The starting design is a 64-residue minibinder with two helices and a C-terminal loop, lying against the helices of the phosphate-specific transport system accessory protein PhoU from Chloroflexota. The structures here are computed rather than measured, so every effect on binding is a prediction too.

Target: MLRQSFERDLQRLQDQVSVLGSMVQKALLDSVEYLEARDLEASRRLIDDDRYINEKRFEIEADILAVIATQQPMARDLRILAAMLEIITELERIGDYGKGIAKINLMIGENELLKPLVDIPRMADKALDMLRRALDAFMRRDAEAAKAIPKEDDEVDALYNQVNRELMTFIISDPRTIEQANYLLWAAHNLERAADRVTNICERVVFMVTGTMAELDTHFDN

Starting binder: RRRRRRHRSRAENIALYRRARRVLYQFGEAARRGASPSEVARLYREWQRLQQEVYEIDIDTLFR

Modelled complex:
Amino acid sequence: MLRQSFERDLQRLQDQVSVLGSMVQKALLDSVEYLEARDLEASRRLIDDDRYINEKRFEIEADILAVIATQQPMARDLRILAAMLEIITELERIGDYGKGIAKINLMIGENELLKPLVDIPRMADKALDMLRRALDAFMRRDAEAAKAIPKEDDEVDALYNQVNRELMTFIISDPRTIEQANYLLWAAHNLERAADRVTNICERVVFMVTGTMAELDTHFDN
Amino acid sequence: RRRRRRHRSRAENIALYRRARRVLYQFGEAARRGASPSEVARLYREWQRLQQEVYEIDIDTLFR
Repeated sequence: MLRQSFERDLQRLQDQVSVLGSMVQKALLDSVEYLEARDLEASRRLIDDDRYINEKRFEIEADILAVIATQQPMARDLRILAAMLEIITELERIGDYGKGIAKINLMIGENELLKPLVDIPRMADKALDMLRRALDAFMRRDAEAAKAIPKEDDEVDALYNQVNRELMTFIISDPRTIEQANYLLWAAHNLERAADRVTNICERVVFMVTGTMAELDTHFDN
Repeated sequence: RRRRRRHRSRAENIALYRRARRVLYQFGEAARRGASPSEVARLYREWQRLQQEVYEIDIDTLFR
């Protein structure tokens, strides 16, 4: 198989992963904005549109497998393709967390929010910033940029803990708030999980570039 | 690693959600009545344990 043909296939696949990444970034951003705005109709459309994220992921997956089957890539090139398979799985999971937040908006329904949201949007902003930089590191094959991101998950965790404490005070003060408080905590949980998924993407970028993650691959395969 | 709880029925998931909500209510009631710190903490930890399983439920299960 000609090396130029494989390089073109690889670039094409990377571009498609970037498209999926953009779709997921929009879904996660929009899910929180619609929750803040209480835009139930927009949340319904977001939930329905998740099928396009799922379809795109399957298309990329099938394409990667076709490249493996037809190009018979060497170990290094196979490592790159395997990393892309993991990355698109993580992206789809992040999209699912965004869809979950849109569903939470529908579960709260016509009721007013217990309070204006402050920390949930901050969690979203941080998770989206981490995701954007992780995808940029993927496209540029920049292991050092990817290594710098996972520590920032601690900021999202701290915001989650702050949301949890605040919502517990509502529950203690007024048991009528339990249902909405629980839904808002679920939204915060989804954002914390989304940020956690970004760290997985970063680990795959480092492995894709360096190959020195053999010890980490054994660790993560556990 | 596969998730252990994805085999629960819809009815089992609803029951799990309701149980977690009941424990959360008990936590709030214990705190309001000034129960001992250890009782309040026990209820909170029990709620946390149940809620981690609840987060694995597809939220559509709670829709009708």

On the binder's first helix, L24, Y25, F27 and A31 cover a hydrophobic patch formed by target M168, I171, I172, P175 and I178, flanked by polar contacts from R21 and R32. The second helix sets W47 against target M168 and L185, and Y55 against W186 and H189. The tail reaches target K103, I104 and M107. This design is the initial baseline, and a mutant replaces the baseline only by doing better.

Y25H with R32G is predicted to impair binding. Both swaps are on the first helix. Histidine keeps the tyrosine's packing on target P175 and I178, but glycine gives up the arginine's hydrogen bond to the target I172 backbone and its contact with P175. That makes R32G the likelier culprit, though the pair can't be separated.

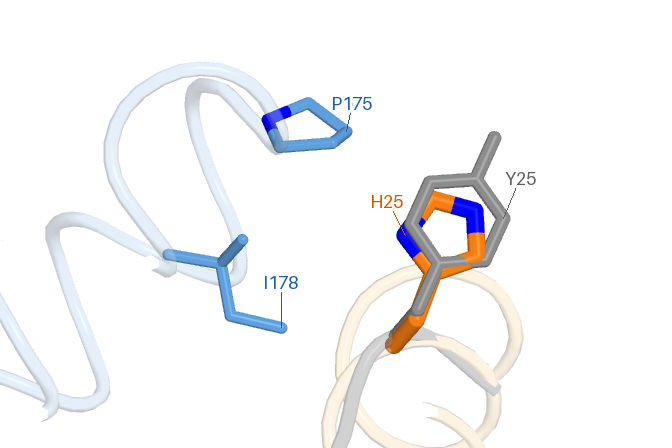
Y25H beside target P175 and I178, with the old side chain gray, the new one orange and target residues blue. Dashes in these pictures mark polar contacts in a single prediction; the discussion ignores those that don't recur across predictions.

The mutant carrying F27I and Q52R is predicted to impair binding severely. F27 spans target M168 and I172, whereas the shorter, branched isoleucine reaches only M168. On the second helix, position 52 goes from no steady contact to salt bridges with target D157 and E192. The pose shifts and the R21 salt bridge to target E179 breaks, so the new charge pairs may come at the expense of the original fit.

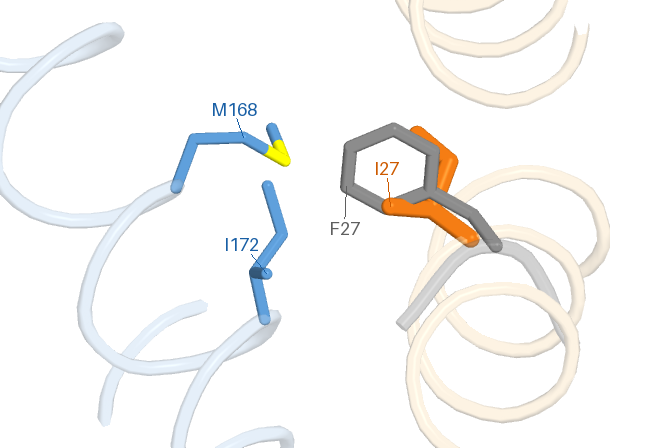
F27I with target M168 and I172.

Combining R21L and I57V is also predicted to impair binding badly. Leucine trades the salt bridge to target E179 for packing on N182, while loop position 57 only grazes target W186 with either side chain. Binder D58 also loses its salt bridge to target K103. These changes don't clearly account for so large a drop.

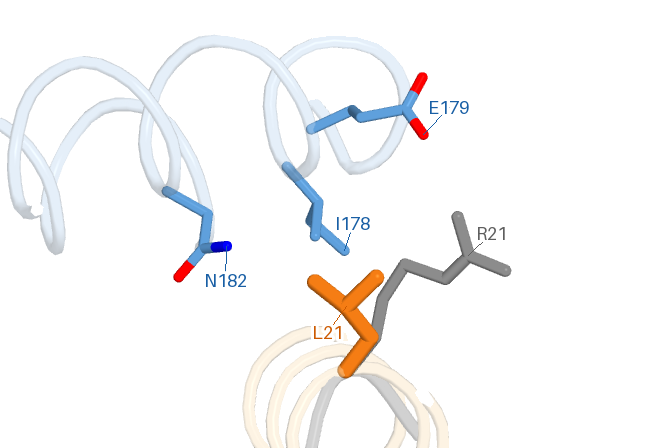
R21L near target I178, E179 and N182.

For W47L plus Q51S, the prediction is heavily impaired binding. The tryptophan's packing on target M168 and L185 disappears, as does the glutamine's hydrogen bond to N182. The binder adopts a different pose, with both new residues against target I68. Shrinking two neighboring side chains on the second helix probably removes too much of what locates it.

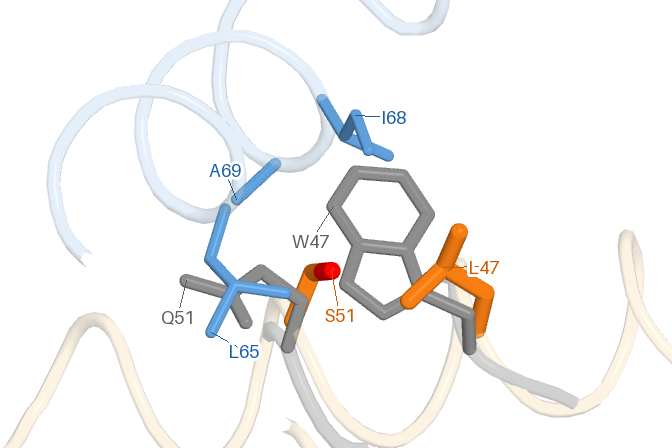
W47L and Q51S near target L65, I68 and A69, with the old binder overlaid on the new pose.

Y25W and F63V together leave predicted binding about the same. The bulkier tryptophan only brushes target P175 and I178, where tyrosine packs properly, and at the tail valine keeps the phenylalanine's contact with target M107. Neither spot appears to need its exact original ring.

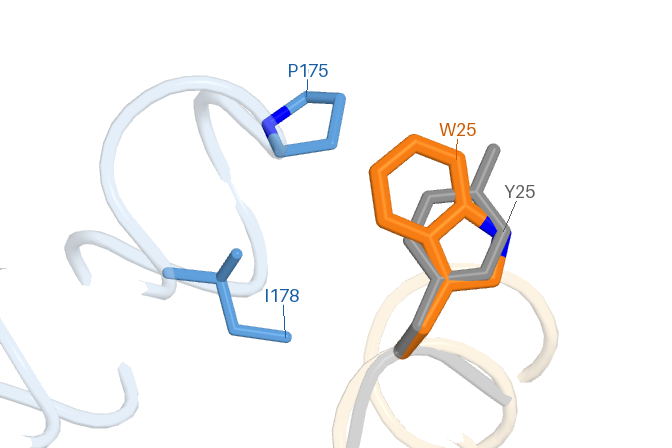
Y25W next to target P175 and I178.

With R18D and Y55F, predicted binding again hardly moves. Position 18 on the first helix has no steady target contact with either charge. Phenylalanine retains the tyrosine's packing on target W186 and H189 and adds L185, suggesting that the ring matters more than the hydroxyl here.

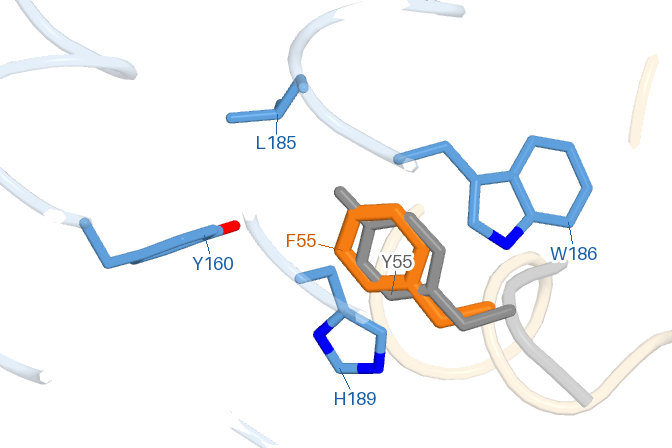
Y55F among target Y160, L185, W186 and H189.

Pairing R32M with Q51E is predicted to impair binding sharply. The complex can't be modeled with confidence, so there are no new contacts to interpret. Methionine lacks the donors arginine offers the target I172 backbone, and glutamate puts a charge where a neutral amide bonds to target N182. Either could contribute.

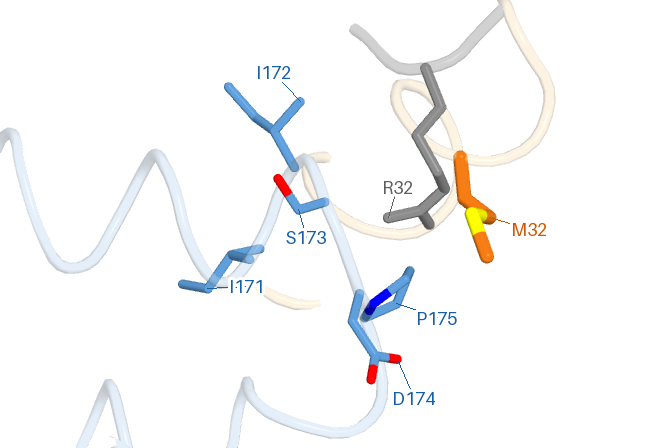
R32M and the target stretch from I171 to P175.

A20V plus I59M is predicted to impair binding. Valine on the first helix adds only a glancing contact with target N182. In the loop, methionine keeps the isoleucine's contacts with target K103, I104, M107 and W186 and adds G100, but binder D58 and D60 lose some of their hold on K103. The longer, more flexible side chain may unsettle the tail.

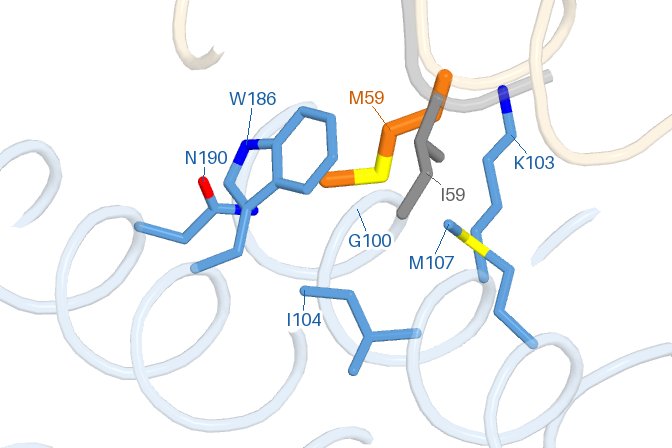
I59M among target G100, K103, I104, M107 and W186.

R21M with A41D is predicted to improve binding, and this mutant becomes the baseline. Methionine replaces the salt bridge to target E179 with packing across I178, E179 and N182, and binder I59 picks up target Y183. Position 41 on the second helix has no steady target contact before or after. The unbranched methionine may lie along this surface better than leucine, which reaches only N182, but the two come with different partner swaps.

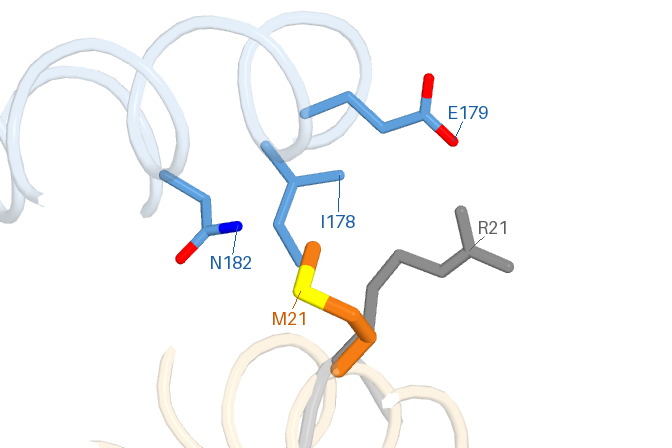
R21M alongside target I178, E179 and N182.

On that background, Y55G and D58T are predicted to impair binding drastically. In the new baseline, Y55 packs on target N182, L185, W186 and H189 and makes hydrogen bonds to N182 and W186. Glycine keeps none of this and is also a poor helix former. Threonine exchanges the salt bridge to target K103 for contact with W186. The missing ring is probably the bigger loss.

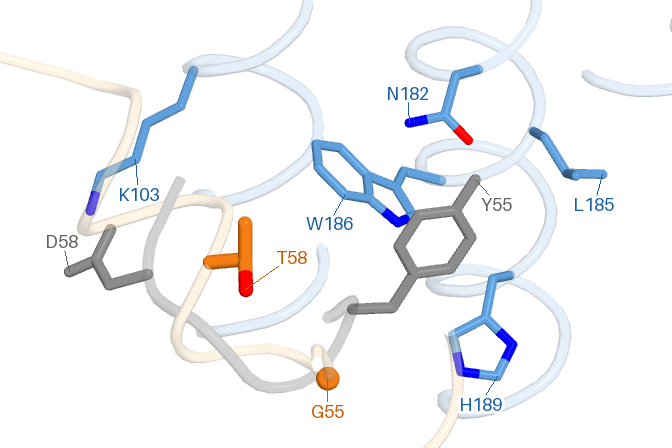
Y55G and D58T with target K103, N182, L185, W186 and H189.

Binding is predicted to be greatly impaired by R32K with Y55N. Lysine keeps the charge but only skims the target, losing the arginine's hydrogen bonds to the I171 and I172 backbone. Those carbonyls, near the end of a helix, likely suit a guanidinium group with its several donors. Asparagine bonds to target H189 but abandons the rest of the tyrosine's site.

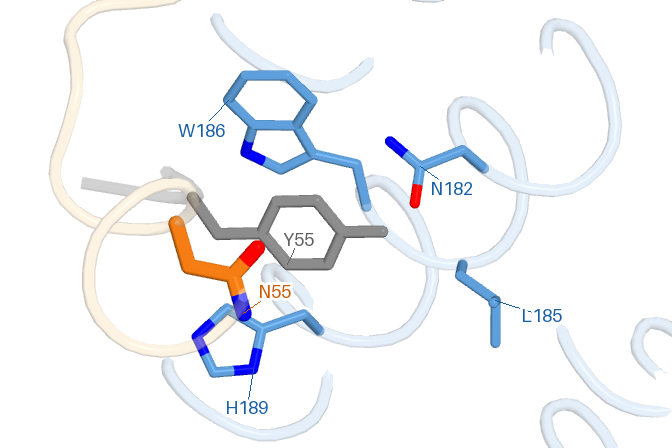
Y55N near target N182, L185, W186 and H189.

The double methionine mutant, Y25M and D58M, is predicted to impair binding. M25 keeps target P175 and adds I178, while M58 drops the K103 salt bridge to lean on target W186. The pose shifts, taking binder Y55 toward target N190 and R193 and pulling I59 off K103, M107 and Y183. That displacement plausibly outweighs the added packing.

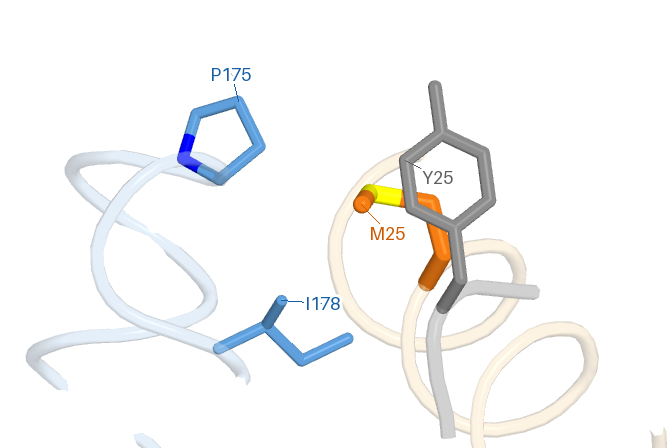
Y25M against target P175 and I178.

Swapping in Y44L and Q51F on the second helix is predicted to impair binding. Leucine loses the tyrosine's hydrogen bond to target N164 and makes little contact with M168. Phenylalanine packs on target N182 but can't make the glutamine's hydrogen bond, which in this baseline goes to Y160. Several first-helix contacts fall away as well.

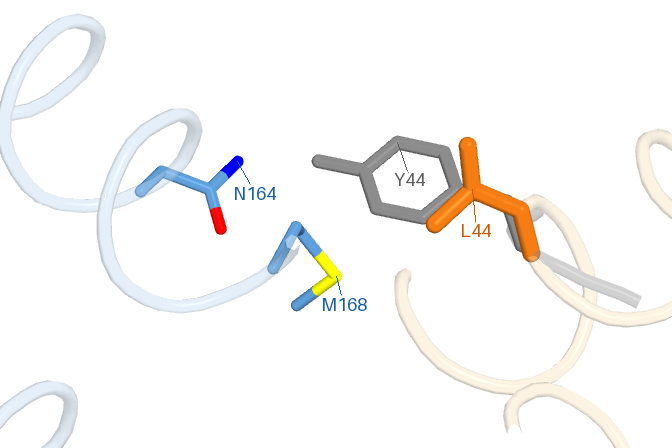
Y44L beside target N164 and M168.

A20M with D58P is predicted to improve binding, so both swaps join R21M and A41D in the baseline. M20 reaches target N182 only lightly, and proline gives up the K103 salt bridge without making a steady contact of its own. Elsewhere, binder F27 gains target I171, I59 gains G100 and D60 forms a salt bridge with K99, although some first-helix packing is lost. Proline may help by restricting the loop backbone, but its effect isn't isolated.

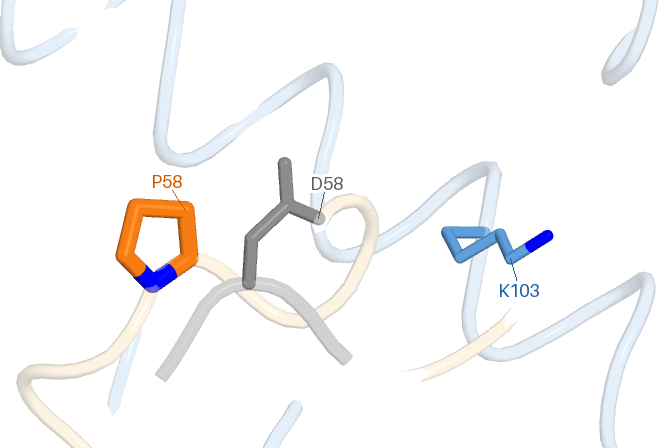
D58P near target K103.

F27L together with V54P is predicted to impair binding substantially. Of the target's M168, I171 and I172, all covered by phenylalanine, leucine holds only I172. Proline loses the valine's packing on target W186 and, lacking a backbone NH, probably distorts the second helix. The pose shifts, and binder R32 and Y44 each lose a hydrogen bond.

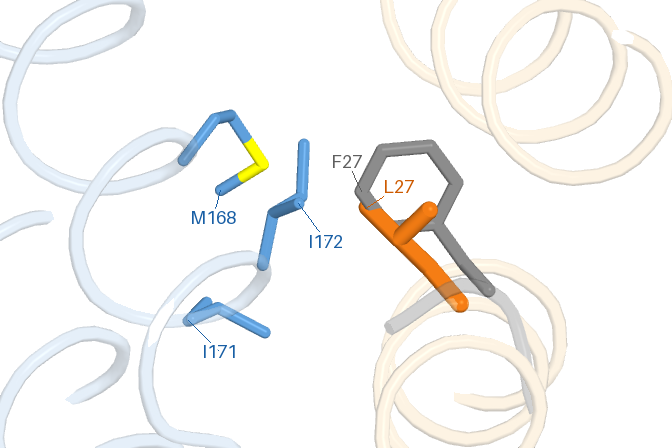
F27L with target M168, I171 and I172.

Y44D and D60I leave predicted binding essentially unchanged, and neither is carried forward. Aspartate loses the tyrosine's contacts with target N164 and M168. Isoleucine gives up the salt bridge to target K99, keeps K103 and adds packing on the target's I47. Either the lost contacts matter little or the new packing offsets them.

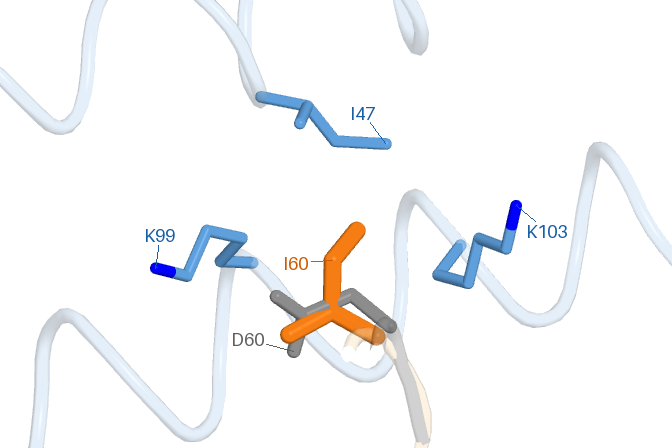
D60I among target I47, K99 and K103.

The best design overall carries A20M, R21M, A41D and D58P. It is predicted to improve binding greatly over the start, and its interface is modeled with confidence.

Final binder: RRRRRRHRSRAENIALYRRMMRVLYQFGEAARRGASPSEVDRLYREWQRLQQEVYEIPIDTLFR

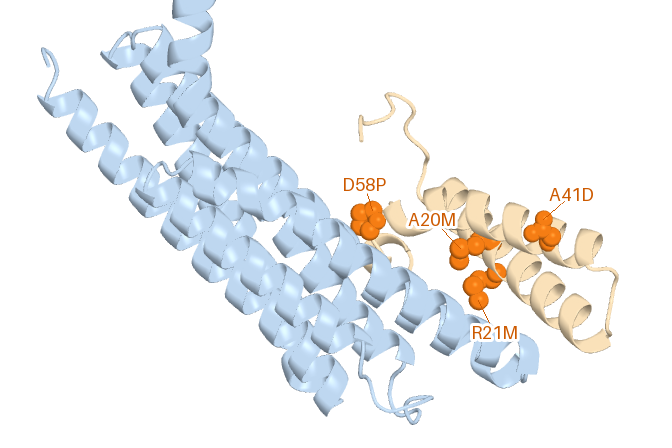
The final complex, with the target pale blue, the binder pale orange and side chains that differ from the start as orange spheres.

Since every swap comes paired, the lessons for single positions are inferences. The predictions favor large aromatics at three binder positions: F27 over target M168, I171 and I172, W47 on M168 and L185, and tyrosine or phenylalanine at 55 against W186 and H189. They also favor arginine at 32 for the target backbone at I171 and I172, and neutral, hydrogen-bonding glutamine at 51. Every mutant that replaces either one fares worse.

Around that core, the modeled interface suits methionine at 21 along target E179 and N182, valine at 54 on W186, and isoleucine at 59 between I104 and W186. Methionine at 20 and proline at 58 do well as a pair, and the starting salt bridges from 21 and 58 are dispensable. Positions 18, 25, 44, 60 and 63 each accept a swap in at least one mutant. The changes to avoid, on these predictions, are shrinking the core aromatics, putting proline inside the second helix, and adding contacts that pull the binder out of its pose.